# Fitting a minibinder to a papain-family protein

A tyrosine on a β-strand offers its backbone for hydrogen bonding, with hydrophobic side chains nearby and charged ones farther out. This site belongs to our target, a peptidase C1A papain C-terminal domain-containing protein from Pentapetalae.

Target sequence: MKSSRPLVMDTRSPPTQGYPTQHHLGSCWAFSTIAATEGITQLTTGKLISLSEQELVDCDRSGQDAGCEGGYMEGGFAFIVQNKGIATETIYPYSATDGTCNTKKEASHAAKIGGYENVPANSESALLKAVANQPISVSIDAGGASFQFYSSGIFTGDCGTDLDHGVTAVGYGTTADGTKYWLVKNSWGTSWGEEGYIRMQRDIAAKEGLCGIAMDSSYPTA

Starting minibinder, 65 residues: MYFPPNFIAESVARQQAQDNPDGLKKLLIAIKKDDPNAFDDSVKEYLQKFVEEGLLTEEDVKEIL

Structure prediction before any mutation:
């Protein structure tokens, strides 16, 4: 399974700048991994613990995970399993850069997971069942201008299915006029979209879902 | 398994309330404007827990609900 490409970034900058690429690459895969891990930790322990994206960036170097140059949420989950946990945001704070793994902080295991699983691909109905239980890491095509300049409302496109960004599906609903949507947490800061979130049309005709949201989804298990 | 018609994960709302309570309020108000059924009993329950914990005020919840 593929989750996201190296272009996945958490810049916290608005995507409205006309610059060439920013000098620091994002770590959206780490933010999605952590959001899903925080979700299952709250569900199983009753405690919401803010967990460290920076530990993933610095310390998860196995496979295709390359810190601010990109990674996969499944790789992040596998790291947390192998490491027997992950530190708090407070102990191992986010620096938005590639750092050297701090093995003393890495040993501070504030939360752990038992494994991870994939949602059956290309089924928004399977994704709905999964999201109803916990936050789900999803991959999307975020490379188009329509997505990058989203500001509010229900996003209906246009976008392709060239998955390049990891985000987290955290809810769903239906507007009064009948438009179904996913509530998705992005990692581009609170000034993007609706306080850092996007509502994406749900149950479209294409089995891949809007922007490919149903193509490559995963979640941690307790 | 029962699948409610609307769902918003408590863990995400709690983290938002801890980090940016005004942002959570704005987000939920925007959702309610378009989706008046978004806030079932489970959402109301955890918003009240957030008030008890001091993450939101009763006025914040009144503006949301």
């Amino acid at each position: 399974m593929k989750s996201s490409r190296p272009l996945v970034m958490d810049t916290r900058s608005p995507p409205t700048q006309g610059y060439p690429t920013q000098h620091h690459l994002g770590s959206c895969w780490a933010f999605s991994t952590i959001a899903a891990t925080e979700g299952i930790t709250q569900l199983t322990t009753g405690k919401l613990i803010s967990l460290s994206e920076q530990e993933l960036v610095d310390c998860d170097r196995s496979g295709q995970d390359a810190g601010c140059e990109g990674g996969y949420m499944e790789g992040g989950f596998a790291f947390i399993v192998q490491n027997k946990g992950i530190a708090t945001e407070t102990i191992y704070p986010y620096s938005a850069t590639d750092g050297t793994c701090n093995t003393k902080k890495e040993a501070s295991h504030a939360a752990k997971i038992g494994g991870y699983e994939n949602v059956p691909a290309n089924s928004e109905s399977a994704l709905l069942k999964a999201v109803a239980n916990q936050p789900i890491s999803v991959s999307i095509d975020a490379g188009g201008a329509s997505f990058q300049f989203y500001s509010s409302g229900i996003f209906t496109g246009d976008c392709g299915t060239d998955l390049d960004h990891g985000v987290t599906a955290v809810g769903y609903g239906t507007t009064a006029d009948g438009t179904k949507y996913w509530l998705v947490k992005n990692s581009w800061g609170t000034s993007w979209g609706e306080e850092g979130y996007i509502r994406m049309q749900r149950d479209i005709a294409a089995k891949e879902g809007l922007c490919g949201i149903a193509m490559d989804s995963s979640y941690p298990t307790a | 398994m029962y699948f409610p018609p609307n769902f918003i994960a408590e863990s995400v709302a709690r983290q938002q309330a801890q980090d940016n309570p005004d942002g959570l309020k704005k987000l939920l108000i925007a959702i309610k404007k378009d989706d008046p059924n978004a806030f079932d009993d489970s959402v109301k329950e955890y918003l009240q827990k957030f008030v008890e914990e001091g993450l939101l005020t009763e006025e914040d919840v009144k503006e949301i609900l």

Every structure here is a computed model, and every binding effect is predicted from those models rather than measured.

The binder's opening loop runs along target V170 and Y172, its first helix lies against target Q42 and L48, and its second reaches target Y197 and R199. Each variant is built from, and compared with, the parent: the best design so far. Mutations are always in the binder.

## F3D+K26I+D34E

Problem. F3 rests on target K129 and A132, and K26 on target E195. D34 touches target T175, shares a backbone hydrogen bond with A176 and forms a salt bridge with R199. What happens when all three change?

Solution. Predicted affinity is far lower, and the binder has no reliable placement. Losing an aromatic contact or lengthening the salt-bridging side chain could matter, but the effects cannot be separated.

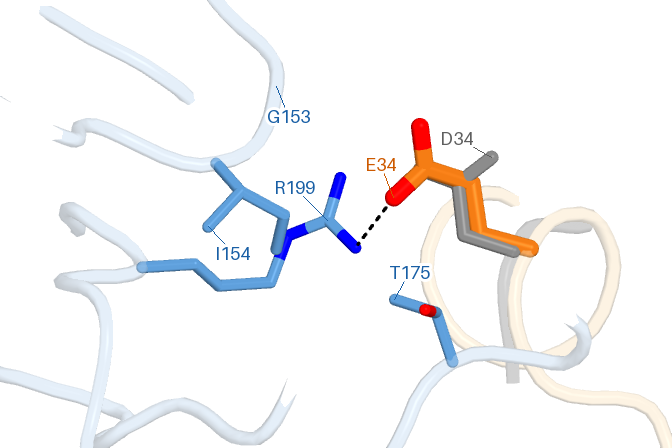
D34E near target T175 and R199, with the old side chain gray, the new one orange and target residues blue. Only one of the repeated predictions is pictured each time, with dashes for its possible hydrogen bonds; the text follows the consensus of the predictions, so the two can differ.

## I8M+L56F

Problem. Loop residue I8 lies against target L183, while L56, in another loop, makes no lasting target contact. How do two hydrophobic swaps fare?

Solution. The calculation strongly disfavors them. M8 still meets L183, and some contacts appear elsewhere, but binder F7 loses its packing against target V131, A132 and Y172. Flexible methionine may reseat the loop, though L56F could also contribute.

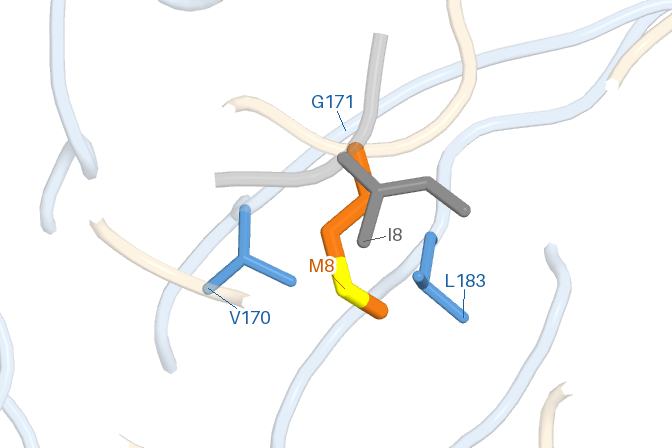
I8M beside target V170, G171 and L183.

## S11R

Problem. S11, in the first helix, sits against target Q42. What does a long, positively charged arginine do here?

Solution. The variant is predicted to bind much more weakly. No dependable bound arrangement emerges, perhaps because arginine is too large for the space that serine occupies.

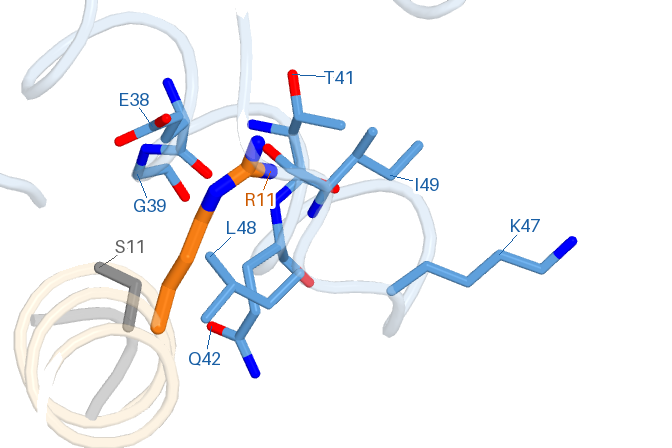
S11R overlaid on the parent's pose, near target E38, Q42 and L48.

## N6I+A9S

Problem. In the opening loop, N6 hydrogen-bonds to the backbone of target T174. A9 touches target P135 and pairs its backbone with V170. What if the polar position turns hydrophobic, and the hydrophobic one polar?

Solution. The predicted effect is strongly negative, and the binder's position becomes uncertain. Serine's hydroxyl may be poorly satisfied between proline and valine, although N6I also removes a hydrogen-bonding group.

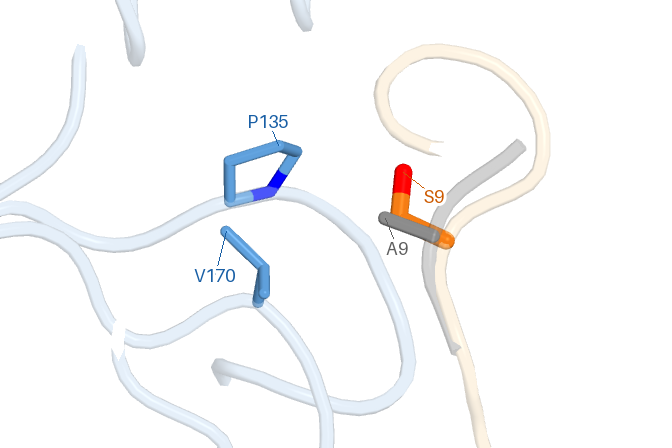
A9S beside target P135 and V170.

## D34A

Problem. D34, on the second helix, contacts target T175 and A176 and pairs its charge with R199. What follows from trimming it to alanine?

Solution. Predicted binding is far worse, with no convincing pose. Alanine can still make backbone hydrogen bonds, so the missing carboxylate is the likely cause. Glutamate keeps that charge in the earlier triple mutant, hinting that reach may matter too.

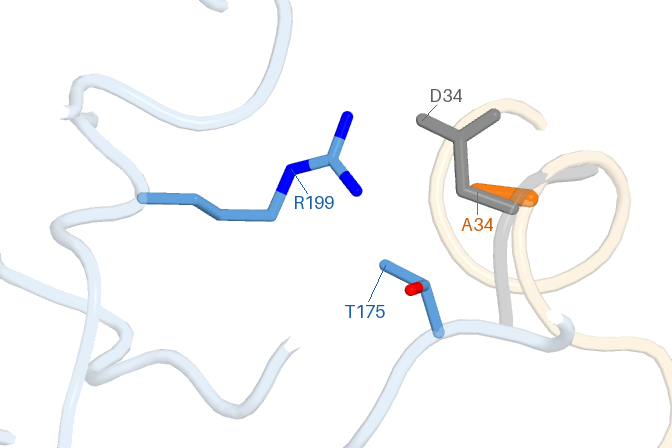
D34A overlaid on the parent's pose, near target T175 and R199.

## L27M

Problem. L27, in the second helix, nestles against target E194, E195 and Y197. How does unbranched methionine compare?

Solution. It is predicted to bind more weakly. M27 keeps the contacts with E195 and Y197 but loses E194, suggesting that leucine's branched shape fills this patch better.

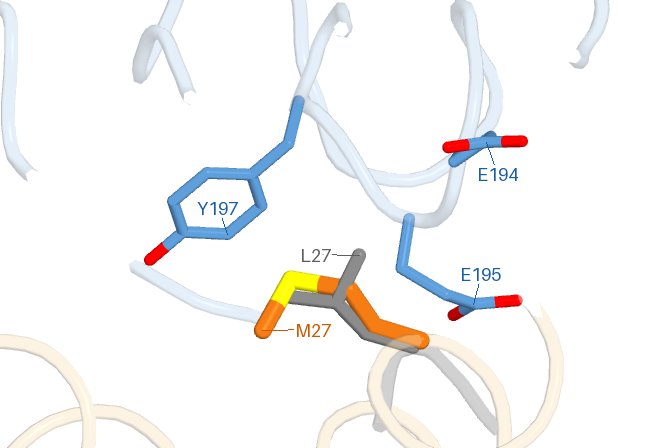
L27M against target E194, E195 and Y197.

## S11F

Problem. Return to S11 and its contact with target Q42. What about a large but uncharged ring?

Solution. Predicted affinity is lower. Yet F11 reaches target G39, Q42, L48, P135 and V170, so the added contacts do not explain the result. As with arginine, bulk may keep the helix from seating comfortably.

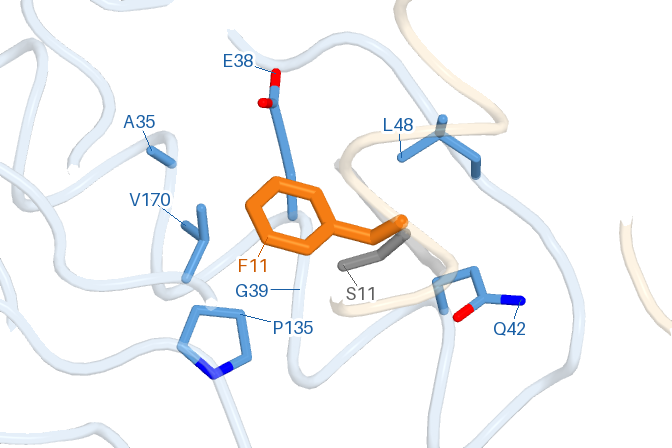
S11F among target G39, Q42, L48, P135 and V170.

## P4F

Problem. P4, in the opening loop, hydrogen-bonds through its backbone to target Y172. What happens when phenylalanine replaces this rigid residue?

Solution. The variant is predicted to bind more tightly and becomes the parent. F4 itself finds no steady partner, and binder F3 leaves target K129 and A132. However, binder N6 now pairs backbones with Y172, and binder Q16 leans on target Y197. Removing proline plausibly lets the loop realign along the strand.

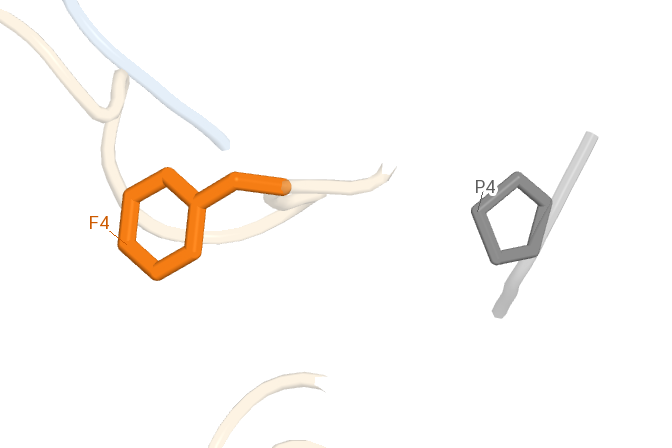
P4F, with the previous binder overlaid on the new pose.

## F7I+Q15K

Problem. Loop residue F7 shares a backbone hydrogen bond with target Y172. Q15, in the first helix, hydrogen-bonds to target E38 and K185 and touches L48. What do a smaller hydrophobe and a positive charge bring?

Solution. The calculation favors the pair, and both carry forward. I7 only grazes the target, while K15 keeps the L48 contact and forms a salt bridge with E38. That charge pairing is a plausible source of the gain, though neither mutation is tested alone.

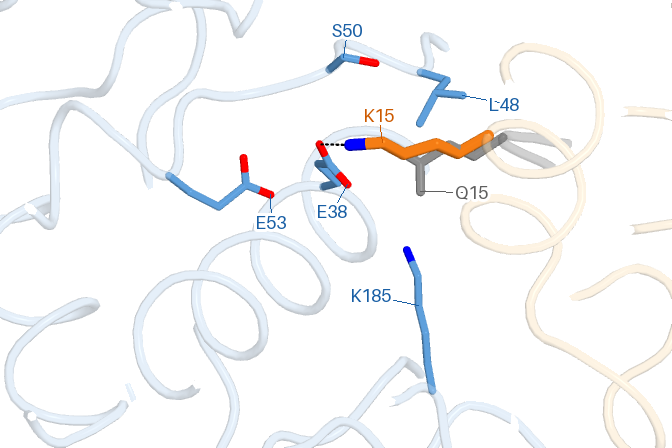
Q15K near target E38, L48 and K185.

## P5F+I8M

Problem. P5 brushes target G171 and Y172, while I8 now rests on target L183 and Y197. How does the loop respond to changing both?

Solution. Predicted affinity is much lower. F5 scarcely reaches Y172, M8 keeps both of isoleucine's partners, and binder E10 loses a hydrogen bond to target Q42. I8M is common to this variant and an earlier disfavored one, which casts suspicion on it without isolating it.

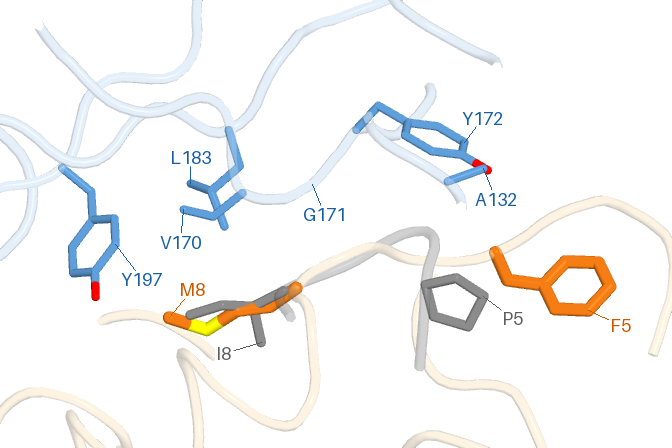
P5F and I8M near target Y172, L183 and Y197.

## Y2L+I8Q+L27S

Problem. Loop residue Y2 hydrogen-bonds to the backbone of target V131 and touches A132, N133 and Q134. I8 contacts target L183, and both I8 and L27 meet target Y197. What if Y2 loses its ring and the other two turn polar?

Solution. This variant is predicted to bind far worse and cannot be placed with confidence. Stripping hydrophobic cover from L183 and Y197 is a reasonable explanation.

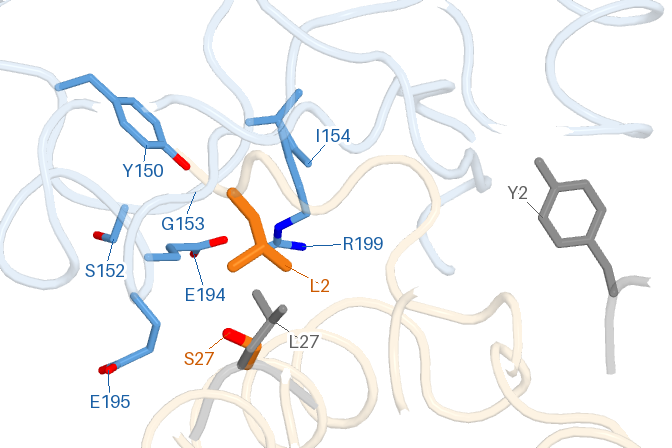
Y2L and L27S overlaid on the parent's pose, with target Y150, E194, E195 and R199.

## R14Q+A30K+Y46M

Problem. R14, in the first helix, touches target L48. A30, in the second, just reaches target E194 and R199, while Y46, in the third, has no persistent target contact. What is the combined effect?

Solution. The predicted effect is positive, so all three enter the parent. Q14 retains L48, K30 lies against E194, and M46 stays unengaged. Binder D19 also gains contact with target Y19. Lysine may suit the acidic patch, although no salt bridge appears and the credit cannot be divided.

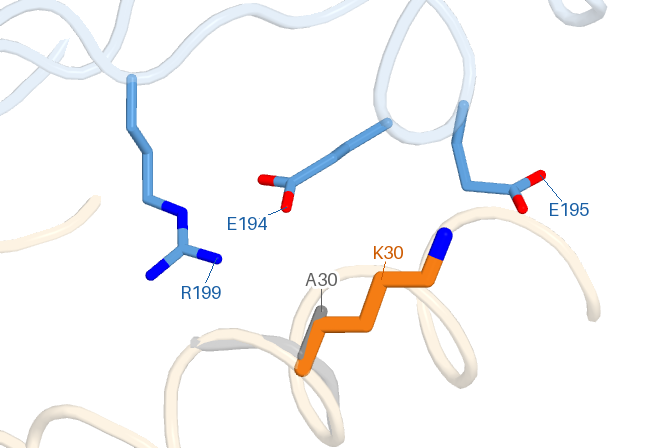
A30K near target E194, E195 and R199.

## Y2L

Problem. In this parent, Y2 only skims target L43. What does leucine do on its own?

Solution. Predicted affinity is essentially unchanged, and the parent stays. L2 touches L43 just as lightly, suggesting that this position now contributes little.

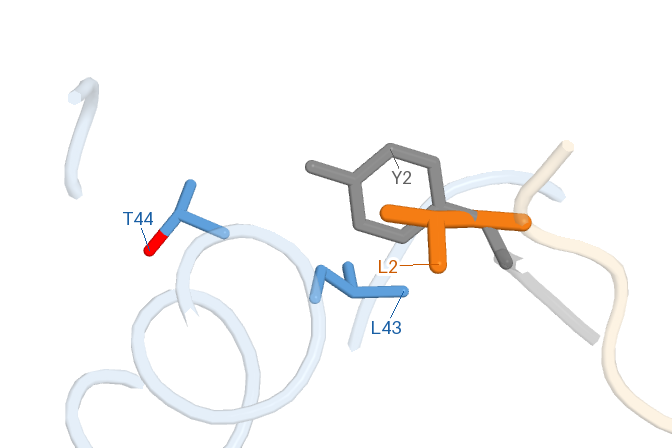
Y2L near target L43 and T44.

## Y2L+N6F

Problem. Y2 lightly touches target L43, while N6 lies against target Y172 and hydrogen-bonds to it, including backbone to backbone. What if N6F accompanies Y2L?

Solution. The predicted effect is about neutral, and neither mutation is kept. L2 has no stable contact, F6 turns to target L183, and binder I7 takes over the backbone bond with Y172. That exchange may offset the lost interactions.

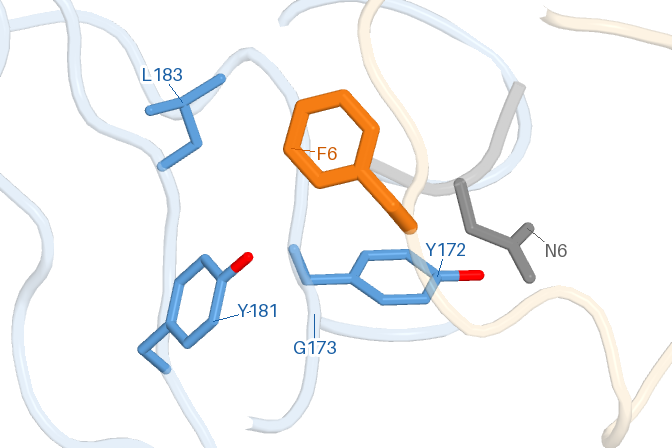
N6F near target Y172, Y181 and L183, with the parent overlaid on the new pose.

## Y2L+I8D+K15F

Problem. Y2 grazes target L43, I8 covers target L183, and K15 touches target L48 while pairing with E38. What if Y2L comes with a charge added at position 8 and removed at 15?

Solution. The variant is heavily disfavored by the calculation and lacks a trustworthy pose. Since Y2L alone is neutral, the likely causes are a carboxylate facing L183, the loss of the E38 salt bridge, or both.

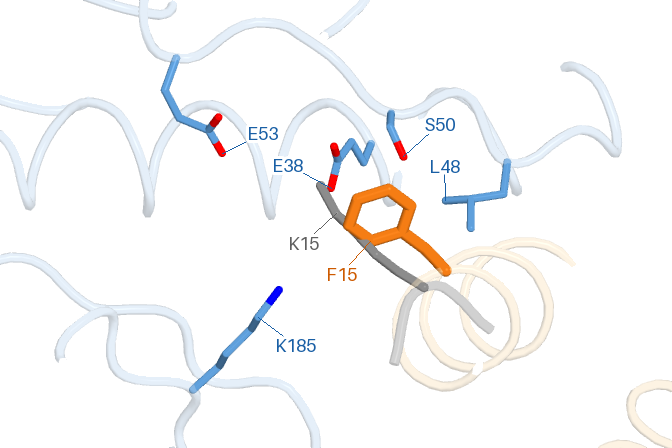
K15F overlaid on the parent's pose, near target E38, L48 and K185.

## Y2S+N6Y+S11L

Problem. Y2 brushes target L43, N6 bonds to target Y172, and S11 meets target Q42. What follows from shrinking the first and enlarging the others?

Solution. Predicted binding is much weaker. S2 and Y6 make little or no contact, while L11 spreads across target G39, Q42, L43 and P135. Binder A9 loses P135, and binder K15 loses its salt bridge to target E38. Bulk at position 11 may displace these neighbors, though the other mutations could share the blame.

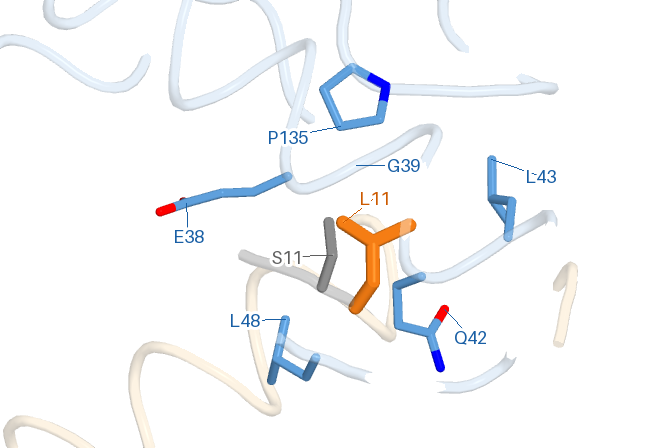
S11L among target G39, Q42, L43 and P135.

## What this target wants

The best design carries P4F+F7I+R14Q+Q15K+A30K+Y46M and is predicted to bind far more tightly than the starting design, with a confidently modelled interface.

Final sequence: MYFFPNIIAESVAQKQAQDNPDGLKKLLIKIKKDDPNAFDDSVKEMLQKFVEEGLLTEEDVKEIL

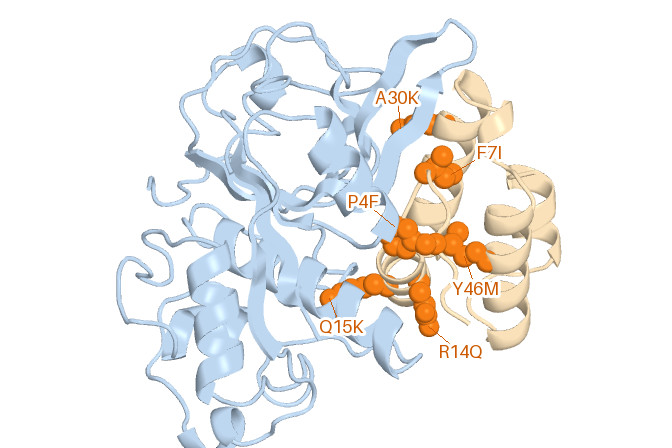
The final complex, with the target pale blue, the binder pale orange and the mutated side chains as orange spheres.

The predictions favor an opening loop that pairs its backbone with target V170 and Y172, with phenylalanine preferred to proline at binder position 4. They favor branched hydrophobic residues at position 27, against target Y197, and probably at 8, against target L183. Small residues suit position 11 and perhaps 9.

Among charged residues, the predictions favor aspartate at 34 facing target R199. Lysines at 15 and 30, facing target E38 and E194, are supported only as parts of combinations.

The calculations argue against bulk at 11, methionine at 27 and removal of the carboxylate at 34, and less directly against methionine or polar residues at 8. A side chain that touches more of this target does not necessarily raise predicted affinity.